The target is the CdiI immunity protein domain-containing protein from Pseudomonas.

Target sequence: MKRKPEYFVLRSLLFLFDIDNTHDDAREKIIVSKDVNDKEELAELFDILMKPEFLSYSEREREWCIETLIYYLEIDDNFDAIFTKITTYFDDDVEDQRQFMQVLLECLARYQHEHLKDDKA

Starting nanobody binder, numbered sequentially along its chain: QLQLVESGGGLVQAGGSLRLSCTASGSSRIMGWFRQGPGKEREFVASILVALSITWYVDSVKGRFTISRDNAKNTLYLQMNSLKSEDTAVYYCAANTSVNLTLYEHWGKGTRVTVSS

Structure prediction before any mutation:
Amino acid sequence: MKRKPEYFVLRSLLFLFDIDNTHDDAREKIIVSKDVNDKEELAELFDILMKPEFLSYSEREREWCIETLIYYLEIDDNFDAIFTKITTYFDDDVEDQRQFMQVLLECLARYQHEHLKDDKA
Amino acid sequence: QLQLVESGGGLVQAGGSLRLSCTASGSSRIMGWFRQGPGKEREFVASILVALSITWYVDSVKGRFTISRDNAKNTLYLQMNSLKSEDTAVYYCAANTSVNLTLYEHWGKGTRVTVSS
């Protein structure tokens, strides 16, 4: 059965940055050190913190995350349903929520291709 | 079914540039470039999500290669700048009609790029 795109999938991905997550001084210092409104720094943040978590998921979970991101980006969603419900450690508010999610998609797609390059074709 | 035809390969000096093209016979959701160097396994180079023009690259080509697409011509491009001998490979165009990133369903026959010193 195909799983449907759901907002909770994206909220689960972003929980790493949520203040309700388990306290971790090292993780929090990394989060506050990056400007989430700078595409390069945001990608670096994802590489450090999101990549290990994402690669620990099952293949079906990784596919679901990516397909959910693509779905909401393609229907021109603004992601207010997500960003109004989380409170993050980010030093600044996310100014462009679609840009944030586009950088996330670029990163996750890259991780997926690097993870599976031996299984291609 | 979906046919992919690459062109633009050739011999080029290190530091030089080439532009690869891939013409598709139909529509797809994802298109990309892969390469296989001498004695190596095929590796991912760059891909594009067609509807949003969102792209991603292998780290070794970031800043040097640019993937793009002309929607009207149904043609994928790979602009390769600052070429190195390590870039020598057969370059394959690939496409998927779904957004599943685990398999690329359609492949071209490839175009050879040789980078000499």

Every structure described here, and every gain, loss or lack of change, is computed rather than measured.

## Round 1: V99H/L101I

Binder V99 rests against target E67 and I70, and binder L101 against target I66, A109 and H113. What does V99H/L101I do?

Prediction: Predicted binding is stronger, and this variant becomes the running best. H99 touches target K2 and hydrogen-bonds to E67. I101 keeps the leucine's contacts and adds a backbone hydrogen bond to target H113, while binder R29 moves its salt bridge from target E74 to E67. The new bonds may help, but neither substitution can be credited alone.

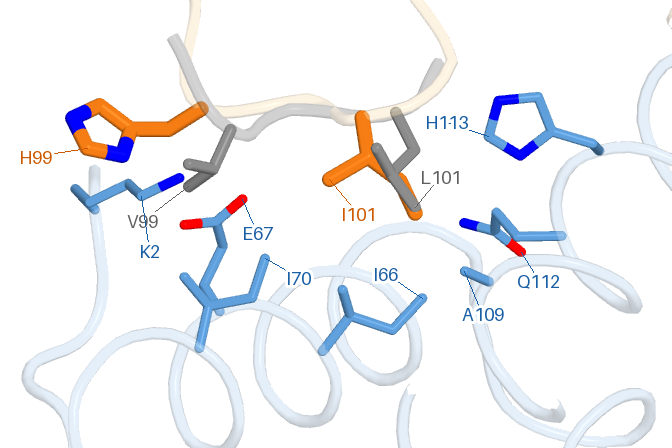
V99H/L101I is shown with old side chains in gray, new ones in orange, and target residues, including K2, I66, E67 and H113, in blue. Throughout, dashed lines are the polar contacts of just the one model drawn; some don't hold up in repeat predictions, and the text doesn't count them.

## Round 2: H99D

Binder H99 touches target K2 and hydrogen-bonds to E67. How does H99D fare?

Prediction: Predicted affinity is essentially unchanged, so the running best keeps H99. The aspartate forms a salt bridge with target K2 but sits near the negatively charged E67, so attraction and repulsion may cancel.

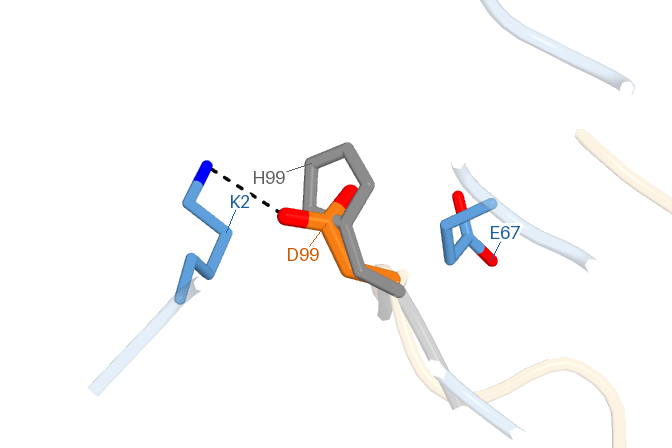
H99D is shown with target K2 and E67.

## Round 3: S47H/L52Y

Binder S47 only grazes target H113, while binder L52 lies against target L73 and E74. What follows from S47H/L52Y?

Prediction: The pair is strongly disfavored by the calculation and is dropped. No reliable bound arrangement emerges, so there are no contacts to interpret. Either larger side chain could crowd the interface.

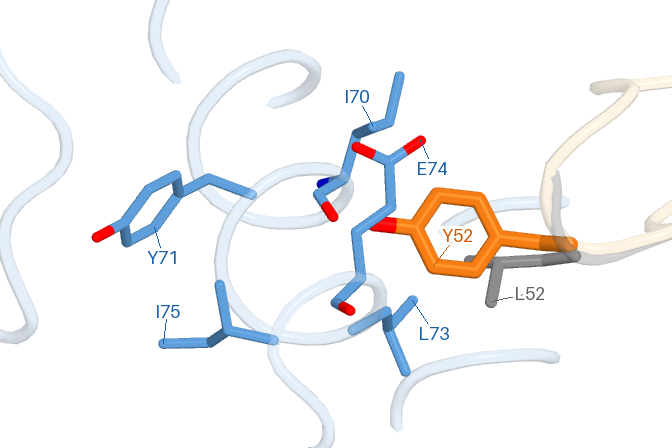
L52Y is overlaid on the earlier design's pose, near target I70, L73 and E74.

## Round 4: L52R

What happens when L52R puts a positive charge where the binder's leucine meets target L73 and E74?

Prediction: Predicted binding is much weaker, and L52 stays. The binder cannot be placed with confidence. Despite the nearby acidic target E74, this site may need a compact nonpolar side chain more than an opposite charge.

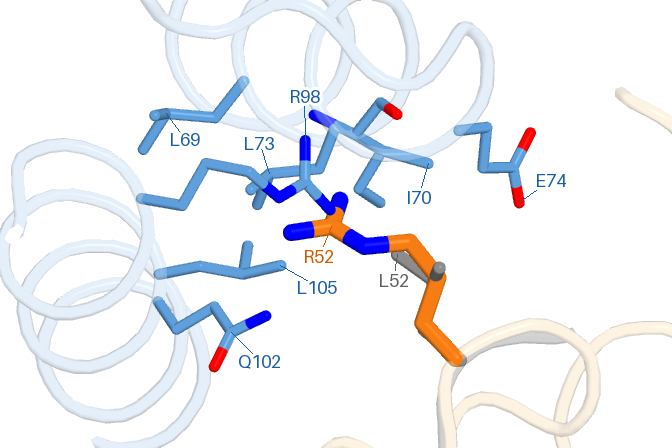
L52R is overlaid on the earlier design's pose, near target L73, E74 and R98.

## Round 5: H99E

Binder H99 still contacts target K2 and E67. What is the effect of H99E?

Prediction: The predicted effect is neutral, and the running best stands. Like aspartate, glutamate forms a salt bridge with target K2 while lying close to E67, which suggests the same trade between charges.

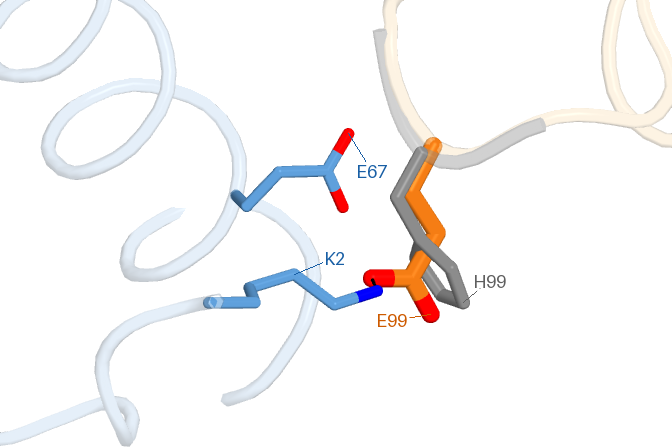
H99E is shown with target K2 and E67.

## Round 6: A51N/I101F

Binder A51 scarcely reaches target E74, and binder I101 contacts target I66, A109 and H113. How does A51N/I101F compare?

Prediction: Predicted binding is about the same, so neither substitution is kept. N51 remains peripheral. F101 adds contacts with target I70 and Q112, and its backbone hydrogen bond shifts from H113 to E63. The site seems to accommodate a ring without clear benefit.

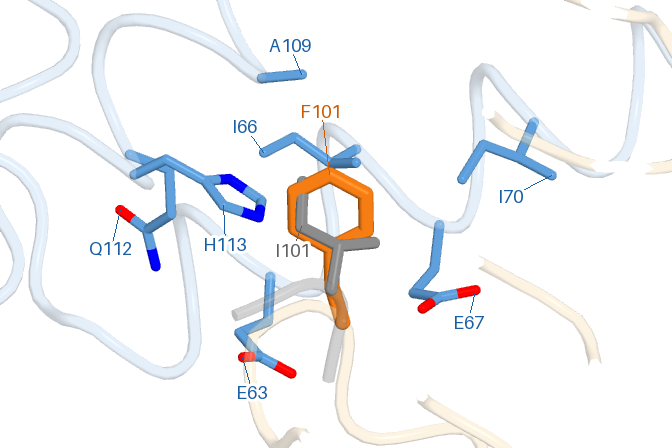
I101F is shown among target E63, I66, I70, A109, Q112 and H113.

## Round 7: W56Y

Binder W56 spans target E106, A109, R110 and H113, and hydrogen-bonds to H113. What does W56Y do?

Prediction: Predicted affinity decreases, and W56 is retained. Tyrosine loses the hydrogen bond and the contact with target R110. Its smaller ring probably covers this helical surface less well than tryptophan's indole.

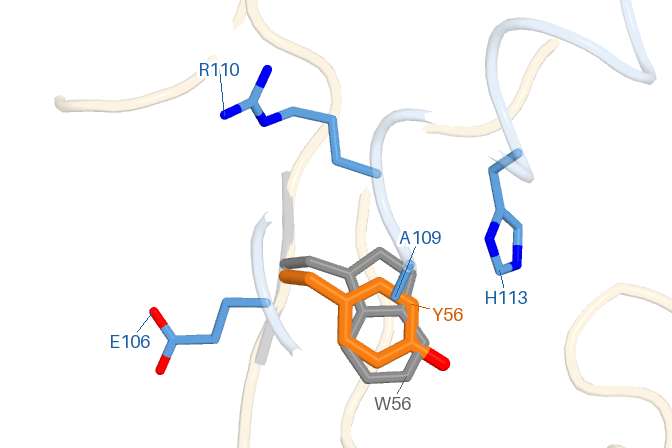
W56Y is shown with target E106, A109, R110 and H113.

## Round 8: T102S

Binder T102 sits against target Q112, H113 and L116. What happens when T102S removes its methyl group?

Prediction: The predicted effect is positive, and T102S joins the running best. Serine hydrogen-bonds to target E59 and Q112, perhaps because the smaller side chain can orient its hydroxyl more freely. Binder I101 leaves target A109 and moves its backbone hydrogen bond from H113 to E67, while binder V58 gains contact with target E114.

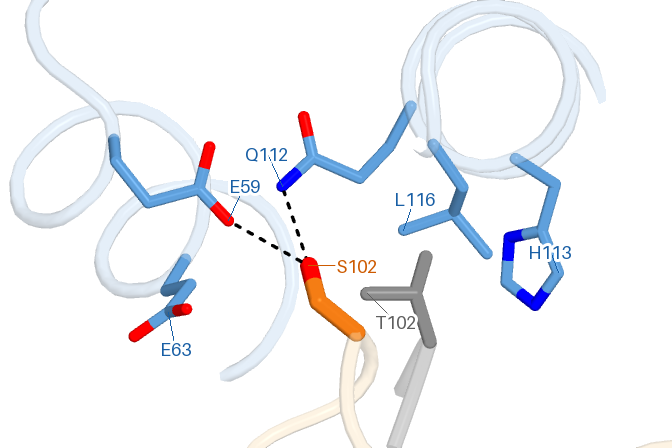
T102S is shown with target E59, Q112, H113 and L116.

## Round 9: T55A

Binder T55 makes only glancing contact with target E106. How does T55A fare?

Prediction: The calculation shows no real preference, and T55 stays. Alanine is just as marginal to the interface, suggesting that the threonine contributes little there.

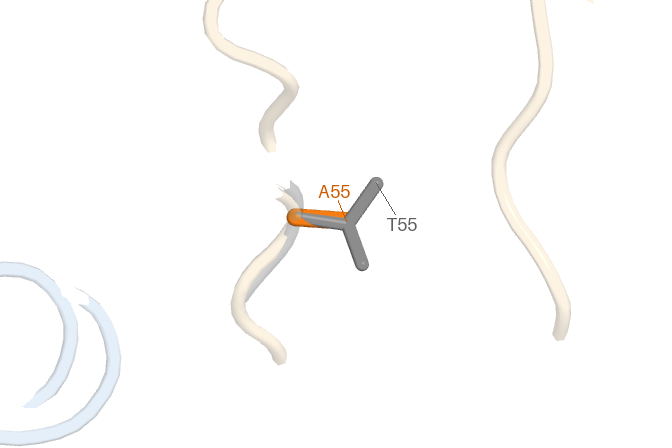
T55A is shown with no target residue close enough to draw.

## Round 10: R29L

Binder R29 forms a salt bridge with target E67. What follows from R29L?

Prediction: Predicted affinity decreases sharply, so the running best keeps R29. Leucine finds no lasting partner on the target, and the binder also loses contacts with target R110 and E114. The arginine's charge probably helps hold the binder against the acidic helix.

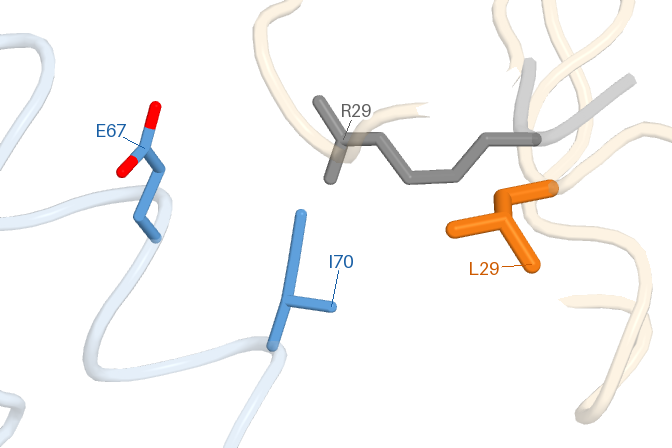
R29L is shown with target E67 and I70.

## Round 11: W56Y/H99V

Binder W56 covers target E106, A109, R110 and H113, while binder H99 now only brushes target E67. What does W56Y/H99V do?

Prediction: Predicted binding is far weaker, and the pair is discarded. Y56 reaches only target A109 and H113. V99 settles against target E67 and I70, and binder R29 switches back to target E74. Tyrosine was already disfavored alone, and valine may add to the cost.

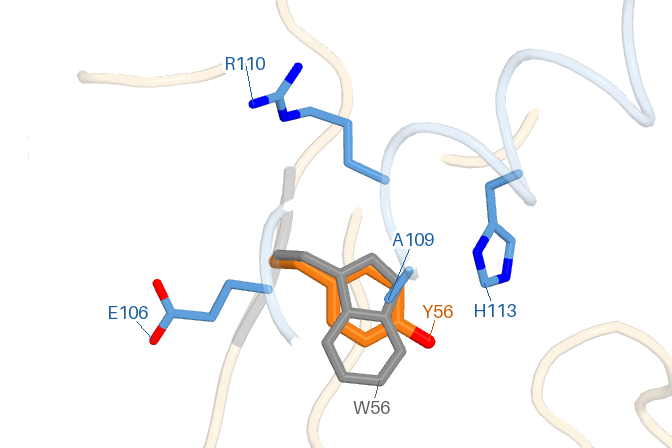
W56Y is shown beside target E106, A109, R110 and H113.

## Round 12: L52F/L103F

Binder L52 touches target L73 and E74, whereas binder L103 has no consistent target contact. How does L52F/L103F compare?

Prediction: The predicted effect is strongly negative, and both leucines stay. F52 keeps the same neighbors and F103 gains none, but binder S102 loses its hydrogen bonds to target E59 and Q112. Added bulk may shift the fit, though the contacts do not show which ring is responsible.

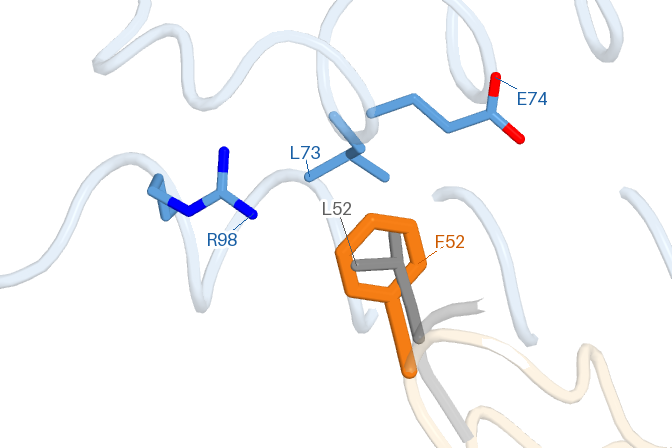
L52F is shown with target L73, E74 and R98.

## Round 13: H99V/S102A

Binder H99 grazes target E67, and binder S102 hydrogen-bonds to target E59 and Q112. What is the effect of H99V/S102A?

Prediction: This variant is heavily disfavored by the calculation and is set aside. Alanine has no hydroxyl, and those hydrogen bonds disappear. V99 contacts target E67 and I70, and binder R29 again moves to target E74. Either the lost bonds or the displaced salt bridge could matter.

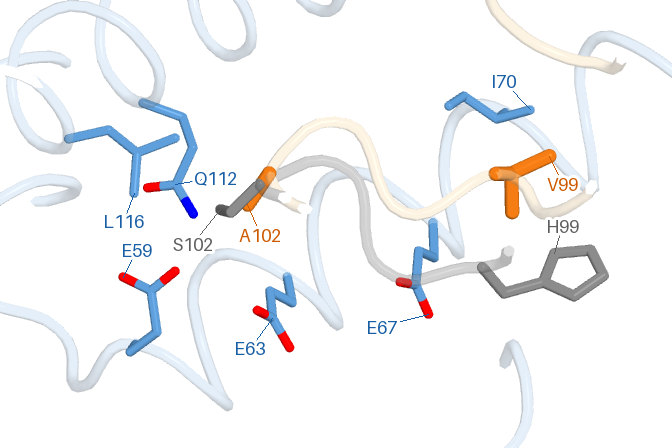
H99V/S102A is shown with target E59, E67, I70 and Q112.

## Round 14: W56K

Binder W56 lies across target E106, A109, R110 and H113. What happens with W56K?

Prediction: Predicted affinity decreases greatly, and the running best is unchanged. No dependable model of the complex results. A flexible lysine probably cannot replace the broad aromatic surface, and target R110 may repel it.

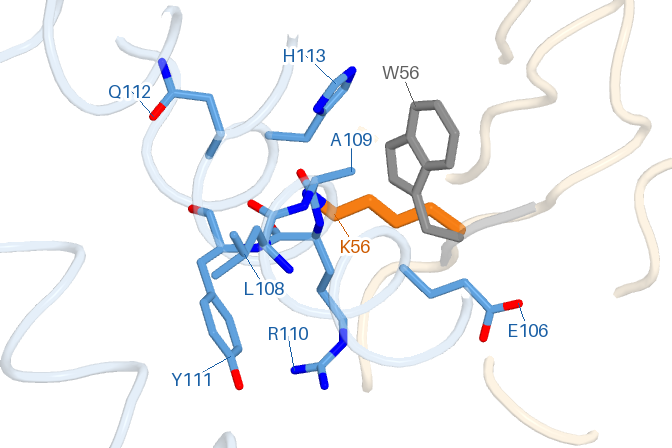
W56K is overlaid on the earlier design's pose, near target E106, A109, R110 and H113.

## Round 15: R29K/H99V

Binder R29 makes a salt bridge to target E67, which binder H99 touches lightly. How does R29K/H99V fare?

Prediction: Predicted binding is much weaker, so neither substitution is carried forward. K29 makes no salt bridge and merely skims target E74. V99 meets target E67 and I70, while binder W56 loses packing against target R110 and H113. Charge alone may not replace arginine's reach and forked tip, although H99V clouds that inference.

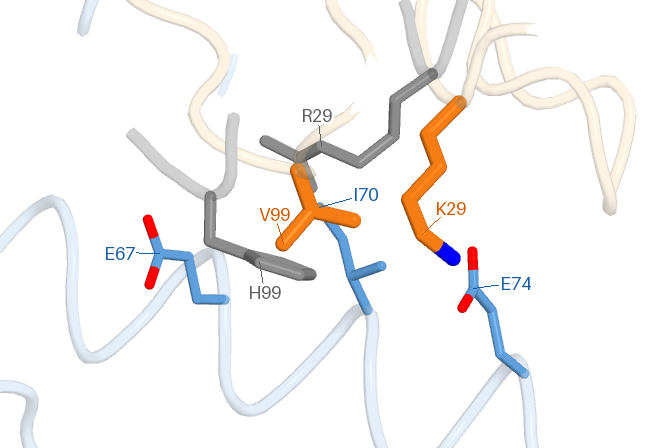
R29K/H99V is shown with target E67, I70 and E74.

## Round 16: L52F/T55I

Binder L52 rests on target L73 and E74, and binder T55 hardly reaches target E106. What does L52F/T55I do?

Prediction: The predicted effect is large and negative, and the running best stands. Local contacts look unchanged, but binder V58 and D59 lose their packing and backbone hydrogen bond, respectively, with target E114. L52F is a plausible cause because round 12 shares it, yet it is never tested alone.

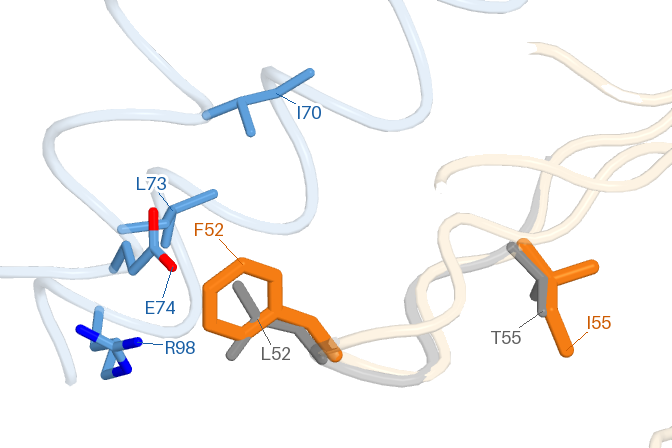
L52F/T55I is shown with target I70, L73, E74 and R98.

## The resulting design

The overall best comes from round 8 and carries V99H/L101I/T102S. Its predicted binding is much stronger than the starting design's, and its interface is modelled with confidence.

Final sequence: QLQLVESGGGLVQAGGSLRLSCTASGSSRIMGWFRQGPGKEREFVASILVALSITWYVDSVKGRFTISRDNAKNTLYLQMNSLKSEDTAVYYCAANTSHNISLYEHWGKGTRVTVSS

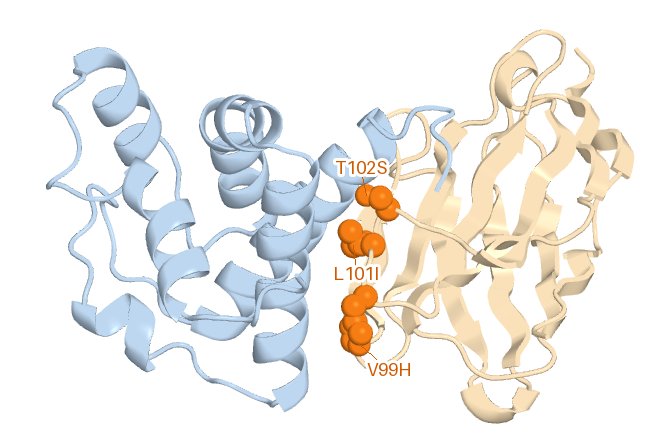
The final complex is shown with the target in pale blue, the binder in pale orange and the V99H/L101I/T102S side chains as orange spheres.

## What this target wants from a binder

The predictions favor nonpolar coverage of the target's helices. Binder W56 supplies a broad ring over target E106, A109, R110 and H113, and binder L52 a moderately sized aliphatic chain at target L73 and E74. Binder I101 meets target I66 and H113, where phenylalanine also seems tolerated. Binder F44, L49, I54 and Y104 add contacts but are never varied.

They also favor well-placed polar groups: arginine at binder position 29 to pair with target E67, and serine at 102 to hydrogen-bond with target E59 and Q112. At binder position 99, histidine, aspartate and glutamate fare alike.

The calculations argue against replacing binder W56 with tyrosine or lysine, R29 with leucine, or L52 with arginine. Aromatic rings at 52, lysine at 29, a return to valine at 99 and alanine at 102 also look unfavorable, though that evidence comes only from paired substitutions.